The target was molybdenum cofactor guanylyltransferase from Piscirickettsiaceae, or possibly one domain of it, and the binder was a 114-residue nanobody.

Target sequence: MIGVLILAGGEGRRMGGQDKGWCVRNNKAFIEVVLQQIQRQAERVTQTVTIVISANRNLSDYSNLGPPVVSDIRPGYCGPLAGIEAVMNEPSLSHINRWITWPVDSLNIPDHYLLHMLALESEVSFISQHRRAHYAHLSISKELKNSLSSYLDSKRNSIKGWLQSISHSGGEVHEVDISSYMSITNYNHFDTVNEHREMENNLMLR

Starting nanobody: QVQLVESGGGLVQAEGSLRLSCLVSGDGFNALFLGWYRQAPGKQREFVARISLFGKTDYADSVRGRFTISKDNSKKTLYLQMGSLQPEDTAVYYCRLSGATDYWGQGTQVTVSS

In silico complex, binder last:
Amino acid sequence: MIGVLILAGGEGRRMGGQDKGWCVRNNKAFIEVVLQQIQRQAERVTQTVTIVISANRNLSDYSNLGPPVVSDIRPGYCGPLAGIEAVMNEPSLSHINRWITWPVDSLNIPDHYLLHMLALESEVSFISQHRRAHYAHLSISKELKNSLSSYLDSKRNSIKGWLQSISHSGGEVHEVDISSYMSITNYNHFDTVNEHREMENNLMLR
Amino acid sequence: QVQLVESGGGLVQAEGSLRLSCLVSGDGFNALFLGWYRQAPGKQREFVARISLFGKTDYADSVRGRFTISKDNSKKTLYLQMGSLQPEDTAVYYCRLSGATDYWGQGTQVTVSS
Repeated sequence: MIGVLILAGGEGRRMGGQDKGWCVRNNKAFIEVVLQQIQRQAERVTQTVTIVISANRNLSDYSNLGPPVVSDIRPGYCGPLAGIEAVMNEPSLSHINRWITWPVDSLNIPDHYLLHMLALESEVSFISQHRRAHYAHLSISKELKNSLSSYLDSKRNSIKGWLQSISHSGGEVHEVDISSYMSITNYNHFDTVNEHREMENNLMLR
Repeated sequence: QVQLVESGGGLVQAEGSLRLSCLVSGDGFNALFLGWYRQAPGKQREFVARISLFGKTDYADSVRGRFTISKDNSKKTLYLQMGSLQPEDTAVYYCRLSGATDYWGQGTQVTVSS
């Protein structure tokens, strides 16, 4: 069983505190673009894919979209690893053996991304492109649940630091080079997006 | 350019059934929500039903259990199956796409006679 986790739980500090999932570019919300890409790619794979949204605010708006919504279980903002911890500890999702993460602001993901990530068997994998690591794009075995919780308990929260800790302990960390694909772009500044305006009644009106 | 074309309206006797269709052109069929609204003479437009991109449905209380919303991705068509129709269901029915941009169809008349 495979899970795809959309990372929408950030504070949006570079976006004026706005919920990035509901920011708009080219007349589409970020969550809209990401969900449409995942659905399109999931139709190309033979595995059953469960989509889950990691979010800490606007929970009813996210839940109205259909996929389950999971919030961080530890207090405070502890980065995207806290969202990953939450889904690994969610009892209704305990059958998921591998999590593939997808930042909500990653709007230009290559068409075969999901297929490549599903073929990975290492304990954890991350992607790189043109010698730049994209640490928020992970494939994670459920067996790393306790490693992740221990890392976060030690007051650390960086994905790179967690991957280094796994490697130093003799664990398998795999880098997946996608340099033959279009560049991944994160939309995390006002200069690159329209202002967040999509808590308007017409977007979420029942 | 997104266009919505409703069809399937008409005159029907009370307790009868109709199926409304909404053909969506362009990229609009992948909107976050596809839905039906209605407007009776002299009343405000009201929500009837919607379906999310992932198939989650929501209904107004007045139609729950009588109406069924569905979609066919290959035909880019939204449907409203209306059963147990009553005169109070008489209205112009509108198809709507909801996302960052909001699109409405022209409407189709449904008339339920007693």

The site on the target comprised a helix bearing Glu32, Leu35, Gln36 and Gln39, the preceding loop around Asn27, the stretch from Ser63 to Pro67, and the C-terminal residues from Met199 to Arg206. At the start, the nanobody's CDR1 and CDR2 lay against the helix and the Leu65 region, CDR3 met the Asn27 loop, and CDR2 and the framework reached Arg206.

All structures here were modeled, so every effect on binding is a prediction and not a measurement. Numbering is sequential along each chain and follows no antibody scheme. Replacements were always in the binder, and each candidate was compared with its parent, the best design up to that point.

## Candidate 1

When Phe54Leu and Gly99Ser were introduced, the prediction was tighter binding. In CDR3, Gly99 had only grazed target Glu32, whereas serine hydrogen-bonded to both Glu32 and the Asn27 backbone. In CDR2, the smaller Leu54 kept target Gln39 and Pro67 but gave up Leu35 and Ile51, while binder Ala100 lost target Lys28. The new hydrogen bonds plausibly outweighed the lost packing, though neither replacement was isolated. Both were carried forward.

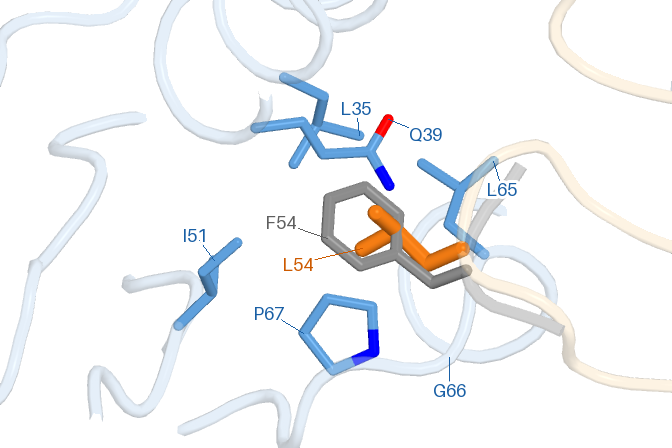
Phe54Leu, with the old side chain gray, the new one orange, and target residues including Leu35, Gln39, Ile51 and Pro67 blue. In every panel, a dashed line is a polar contact in that particular model; the discussion ignores those that don't recur across predictions.

## Candidate 2

The Ala31Val and Ser98Arg variant's predicted engagement with the target intensified. Position 31 in CDR1 merely brushed target Glu32 and Gln36 both before and after. In CDR3, Ser98 had made no lasting contact, while arginine just reached target Met199, Glu200 and Met204. A positive charge near Glu200 may have helped, but such light contacts left the cause uncertain. Both replacements were kept.

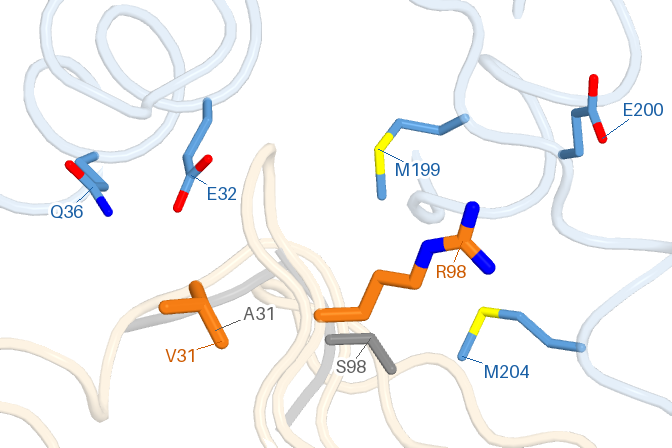
Ser98Arg and Ala31Val with target Glu32, Gln36, Met199, Glu200 and Met204.

## Candidate 3

The takeaway for Asp102Ala was that modeled binding improved. Neither side chain at this CDR3 position held a contact with the target, but binder Ala100 gained a backbone-to-backbone hydrogen bond with target Asn27, and binder Tyr103 also bonded to Asn27. Removing the aspartate may have let the loop settle more favorably. This candidate became the parent.

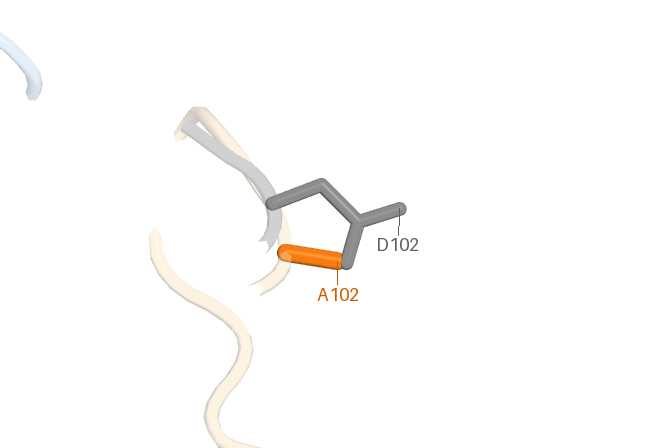
Asp102Ala, with no target residue near enough to be drawn.

## Candidate 4

With Leu53Ile and Thr101His, the binder was predicted to hold the target more avidly. In CDR2, Leu53 had rested on target Gln36, whereas isoleucine lay against the hydrophobic Leu35 and made a backbone hydrogen bond to Gln39. In CDR3, histidine preserved threonine's hydrogen bond to target Asn27 and added packing against it. Either gain could have offset the losses elsewhere: binder Arg98 left target Leu203, and binder Tyr103 no longer bonded to Asn27. Both replacements were carried forward.

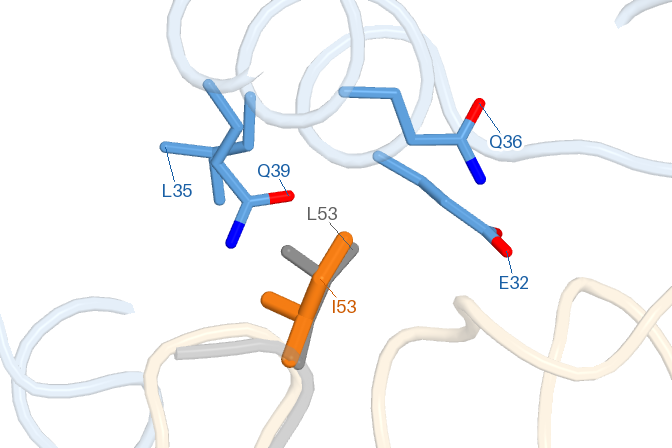
Leu53Ile with target Glu32, Leu35, Gln36 and Gln39.

## Candidate 5

Introducing Phe33Asn and Ser52Leu gave far looser predicted binding, with no reliable placement on the target. In the parent, Phe33 of CDR1 covered target Asn64, Leu65 and Leu205, while Ser52 of CDR2 sat against Leu65 and hydrogen-bonded to its backbone. Asparagine offered much less nonpolar surface, and leucine added bulk without a hydroxyl, so either could have disrupted this patch. The parent was retained.

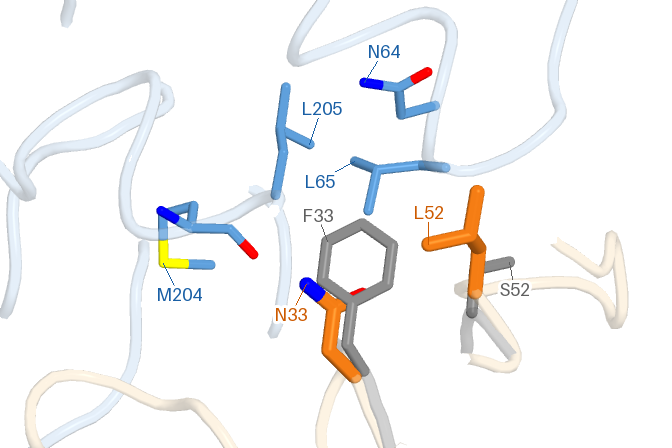
Phe33Asn and Ser52Leu overlaid on the parent's pose, with target Asn64, Leu65, Met204 and Leu205.

## Candidate 6

The Asn30Arg and Lys56Thr variant's modeled engagement faded sharply, and its position became uncertain. Asn30 in CDR1 had bonded to target Gln39 and, through its backbone, to Gln36. Lys56 in CDR2 had bonded to the target's Ser63 backbone while lying along Asn64 and Gly66. Arginine may have been too long for the first role, or threonine too short for the second. Neither was kept.

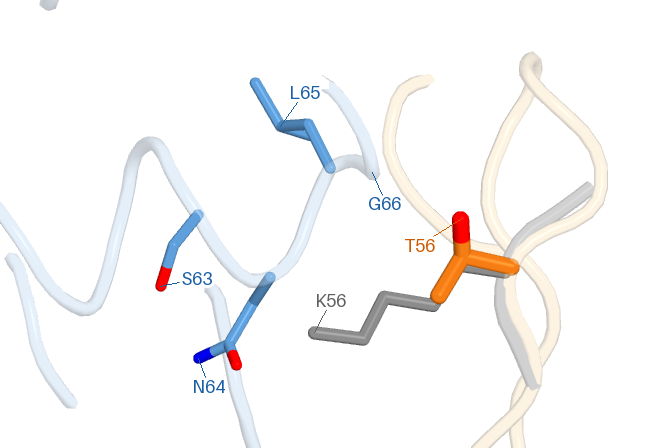
Lys56Thr overlaid on the parent's pose, with target Ser63 through Gly66.

## Candidate 7

For Ile53Asp, the takeaway was that predicted binding deteriorated greatly, leaving no trustworthy complex. Isoleucine had packed against target Leu35, and a carboxylate there would probably have shed water without finding a compensating partner. This single replacement argued for a hydrophobic side chain at position 53, and isoleucine stayed.

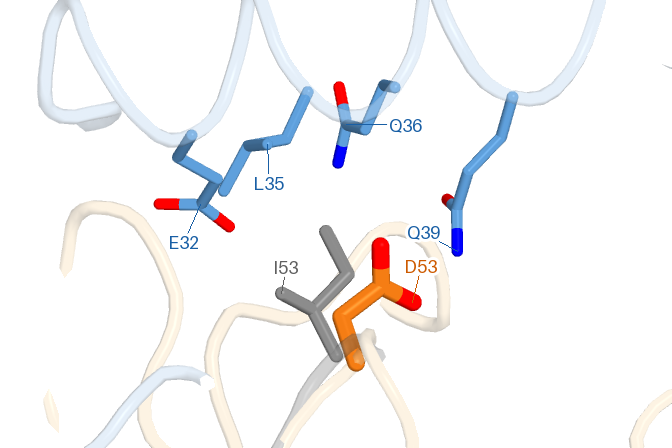
Ile53Asp overlaid on the parent's pose, with target Glu32, Leu35, Gln36 and Gln39.

## Candidate 8

With Phe33Glu and Ser52Pro, the binder was expected to bind far less avidly and could not be placed with confidence. Glutamate put a charge where the ring had met target Leu65 and Leu205. Proline removed the hydroxyl beside the Leu65 backbone and may have distorted CDR2. Their effects could not be separated, and both were dropped.

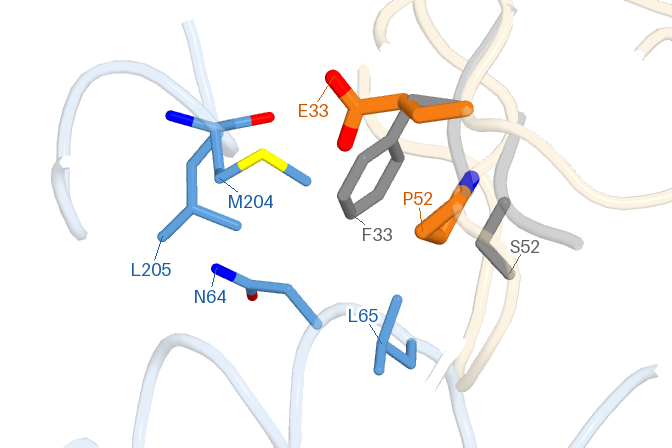
Phe33Glu and Ser52Pro overlaid on the parent's pose, with target Asn64, Leu65, Met204 and Leu205.

## Candidate 9

When Leu54Glu was introduced, computed binding was much looser, and no dependable arrangement emerged. In this parent, Leu54 touched target Gln39, Ile51 and Pro67. That largely nonpolar surface had accommodated both phenylalanine and leucine, so glutamate's charge was the likely problem. Leucine was retained.

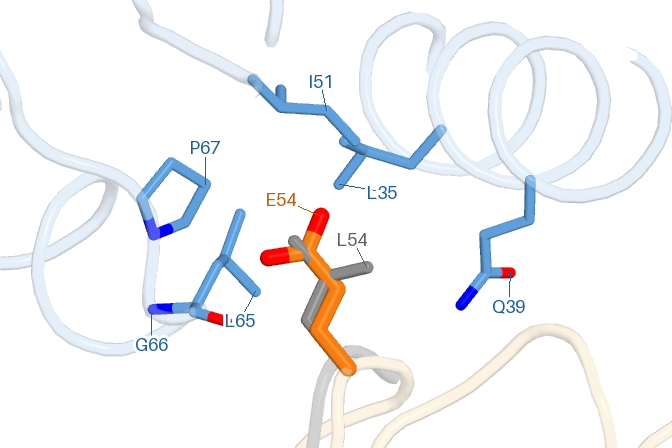
Leu54Glu overlaid on the parent's pose, with target Leu35, Gln39, Ile51 and Pro67.

## Candidate 10

The Ser52Leu and Leu54Phe variant's predicted engagement fell steeply, with no settled binding geometry. Phenylalanine had fitted against target Ile51 and Pro67 in the starting design, so suspicion fell more on Leu52, which could not reproduce serine's side-chain hydrogen bonding beside target Leu65. That remained an inference, since Ser52Leu was again paired with another change. The parent stood.

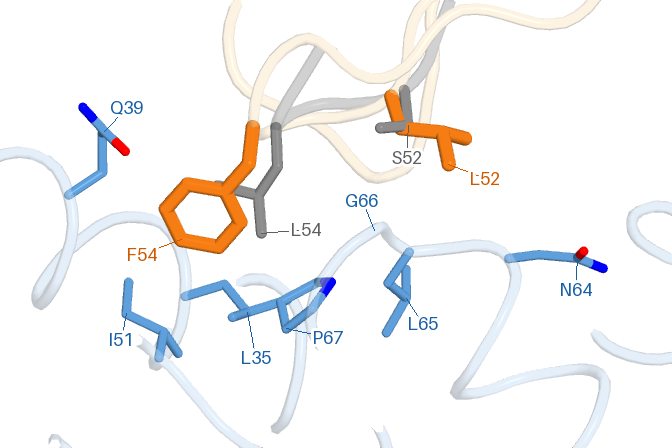
Leu54Phe and Ser52Leu with target Leu35, Gln39, Ile51, Leu65 and Pro67.

## Candidate 11

The takeaway for Phe33Asn with Ser99Phe was a severe decline in modeled binding, without a credible docked position. The pair removed both the ring lying on target Leu65 and Leu205 and the hydroxyl bridging target Asn27 and Glu32. Either loss might have sufficed, and neither replacement was kept.

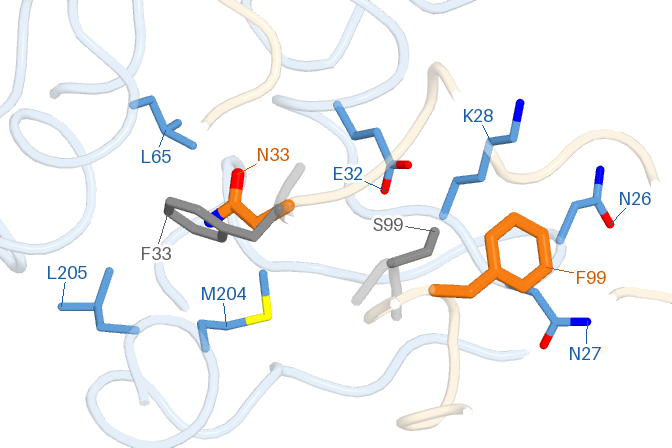
Ser99Phe and Phe33Asn overlaid on the parent's pose, with target Asn27, Glu32, Leu65 and Leu205.

## Candidate 12

With Ser99Phe alone, the binder was predicted to bind much less avidly. Serine's two hydrogen bonds gave way to glancing contacts with target Asn27, Glu32, Met199 and Leu203. Elsewhere, binder Leu32 gained target Trp22 and binder Tyr59 made a backbone hydrogen bond to target Arg206, but binder Arg64 also approached that like charge. The ring apparently could not substitute for a small polar anchor, and serine stayed.

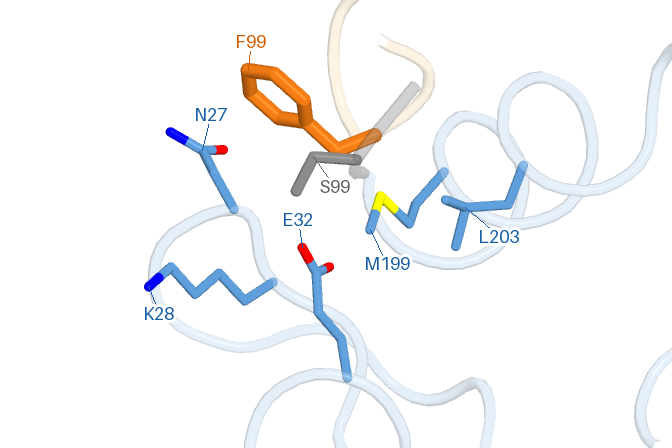
Ser99Phe with target Asn27, Lys28, Glu32, Met199 and Leu203.

## Candidate 13

Introducing Ser99Thr and Ala100Met led to far looser computed binding. Despite its hydroxyl, threonine made neither of serine's hydrogen bonds and only skimmed target Met199. Methionine kept target Val24 and Asn27 and reached Glu195 and Met199, but lost Lys28 and the backbone bond to Asn27. Binder Asn30 also lost its bond to target Gln39. Extra bulk at either position may have displaced CDR3, and the pair was discarded.

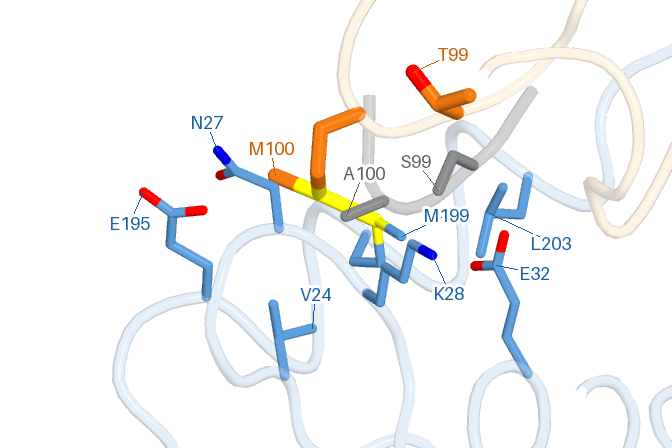
Ala100Met and Ser99Thr with target Val24, Asn27, Lys28, Glu32, Glu195 and Met199.

## Candidate 14

The Arg50Val and Ile53Gln variant's expected engagement weakened greatly, and its placement was unreliable. Arg50 in CDR2 had lain against target Leu205, close to the like-charged Arg206. Valine would have eased that repulsion but probably sacrificed the packing, while glutamine put a polar group beside target Leu35. The latter echoed Ile53Asp, though it could not be blamed alone. Neither was adopted.

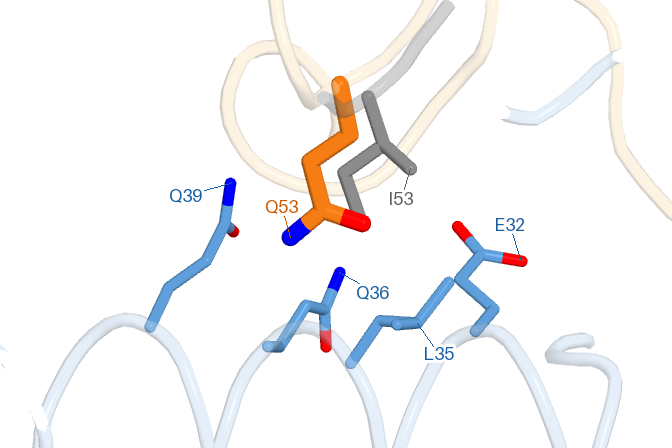
Ile53Gln overlaid on the parent's pose, with target Glu32, Leu35, Gln36 and Gln39.

## Candidate 15

For Ser99Asp with Ala100Ser, the takeaway was much poorer predicted binding and no convincing complex. Aspartate would have faced target Glu32, likely turning a hydrogen bond into repulsion. Serine added polarity where alanine had nestled against target Val24, Asn27 and Lys28, which may also have mattered. The parent was unchanged.

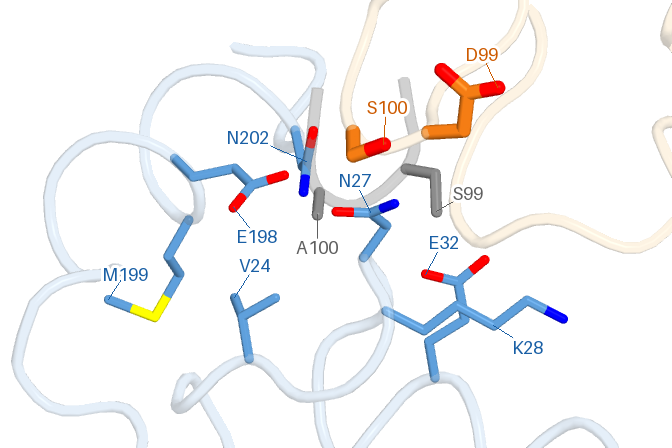
Ala100Ser and Ser99Asp with target Val24, Asn27, Lys28, Glu32 and Met199.

## Candidate 16

With Leu32Trp and Ser99Asp, the binder was modeled as far less avid, and its orientation was unresolved. Binder Leu32 in CDR1 had fitted among target Glu32, Leu65 and Met199, where tryptophan may have been too large. Aspartate again brought an acid toward target Glu32, so the cost of tryptophan itself stayed unknown. Both were set aside.

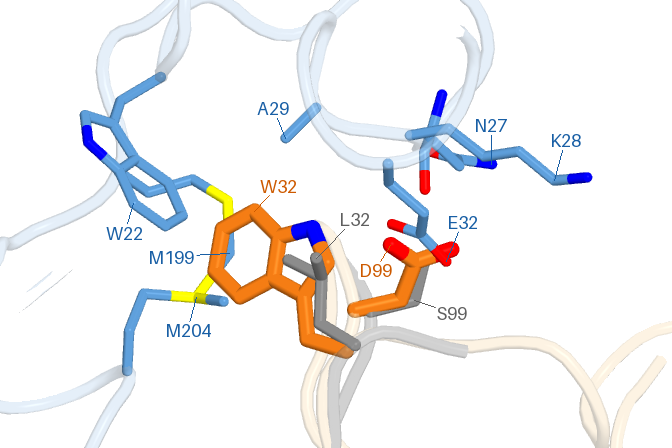
Leu32Trp and Ser99Asp overlaid on the parent's pose, with target Trp22, Asn27, Glu32 and Met199.

## Candidate 17

When Leu32Phe and Ser99Gly were introduced, predicted binding loosened greatly, with no well-defined complex. Glycine surrendered the hydrogen bonds to target Asn27 and Glu32. Because the starting design had docked with glycine there, crowding by phenylalanine near target Leu65 and Met199 may have contributed too. Neither was kept.

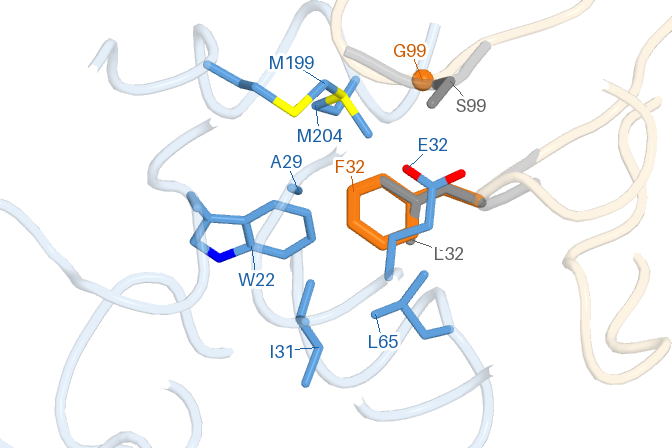
Leu32Phe and Ser99Gly overlaid on the parent's pose, with target Trp22, Glu32, Leu65 and Met199.

## The resulting design

Candidate 4 was the best overall, with a confidently modeled interface and far better predicted binding than the start. It carried Ala31Val, Leu53Ile, Phe54Leu, Ser98Arg, Gly99Ser, Thr101His and Asp102Ala.

Final sequence: QVQLVESGGGLVQAEGSLRLSCLVSGDGFNVLFLGWYRQAPGKQREFVARISILGKTDYADSVRGRFTISKDNSKKTLYLQMGSLQPEDTAVYYCRLRSAHAYWGQGTQVTVSS

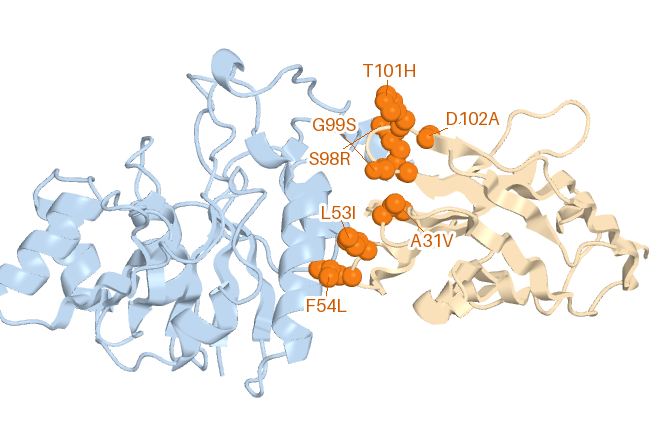
The whole final complex, with the target pale blue, the binder pale orange and side chains that differ from the start as orange spheres.

## What the target favored

In CDR3, the predictions favored small residues against the target's Asn27 loop: Ser99 to bridge the Asn27 backbone and Glu32, and Ala100 to pack closely beside it. Alanine was preferred to aspartate at position 102 despite making no steady contact. His101 against target Asn27 and Arg98 against Met204 belonged to improving pairs, but their separate value was untested.

In CDR2, the predictions favored aliphatic side chains, with Ile53 on target Leu35 and Leu54 on Ile51 and Pro67. Around target Leu65, they supported keeping the binder's medium-sized Leu32, aromatic Phe33 and small, hydrogen-bonding Ser52, although that evidence came only from paired replacements. The same caveat applied to the hydrogen bonds of binder Asn30 and Lys56. Binder Tyr37 and Phe47 packed against target Arg206 and binder Asp58 formed a salt bridge with it, but none of the three was varied.

The clearest things to avoid were an acidic residue at binder position 53 or 54 and phenylalanine at 99, each of which alone sharply weakened predicted binding. Less certainly, the predictions also disfavored polar replacements for Phe33, loss of the Ser52 hydroxyl, an acid at 99, and added bulk at 32, 99 or 100.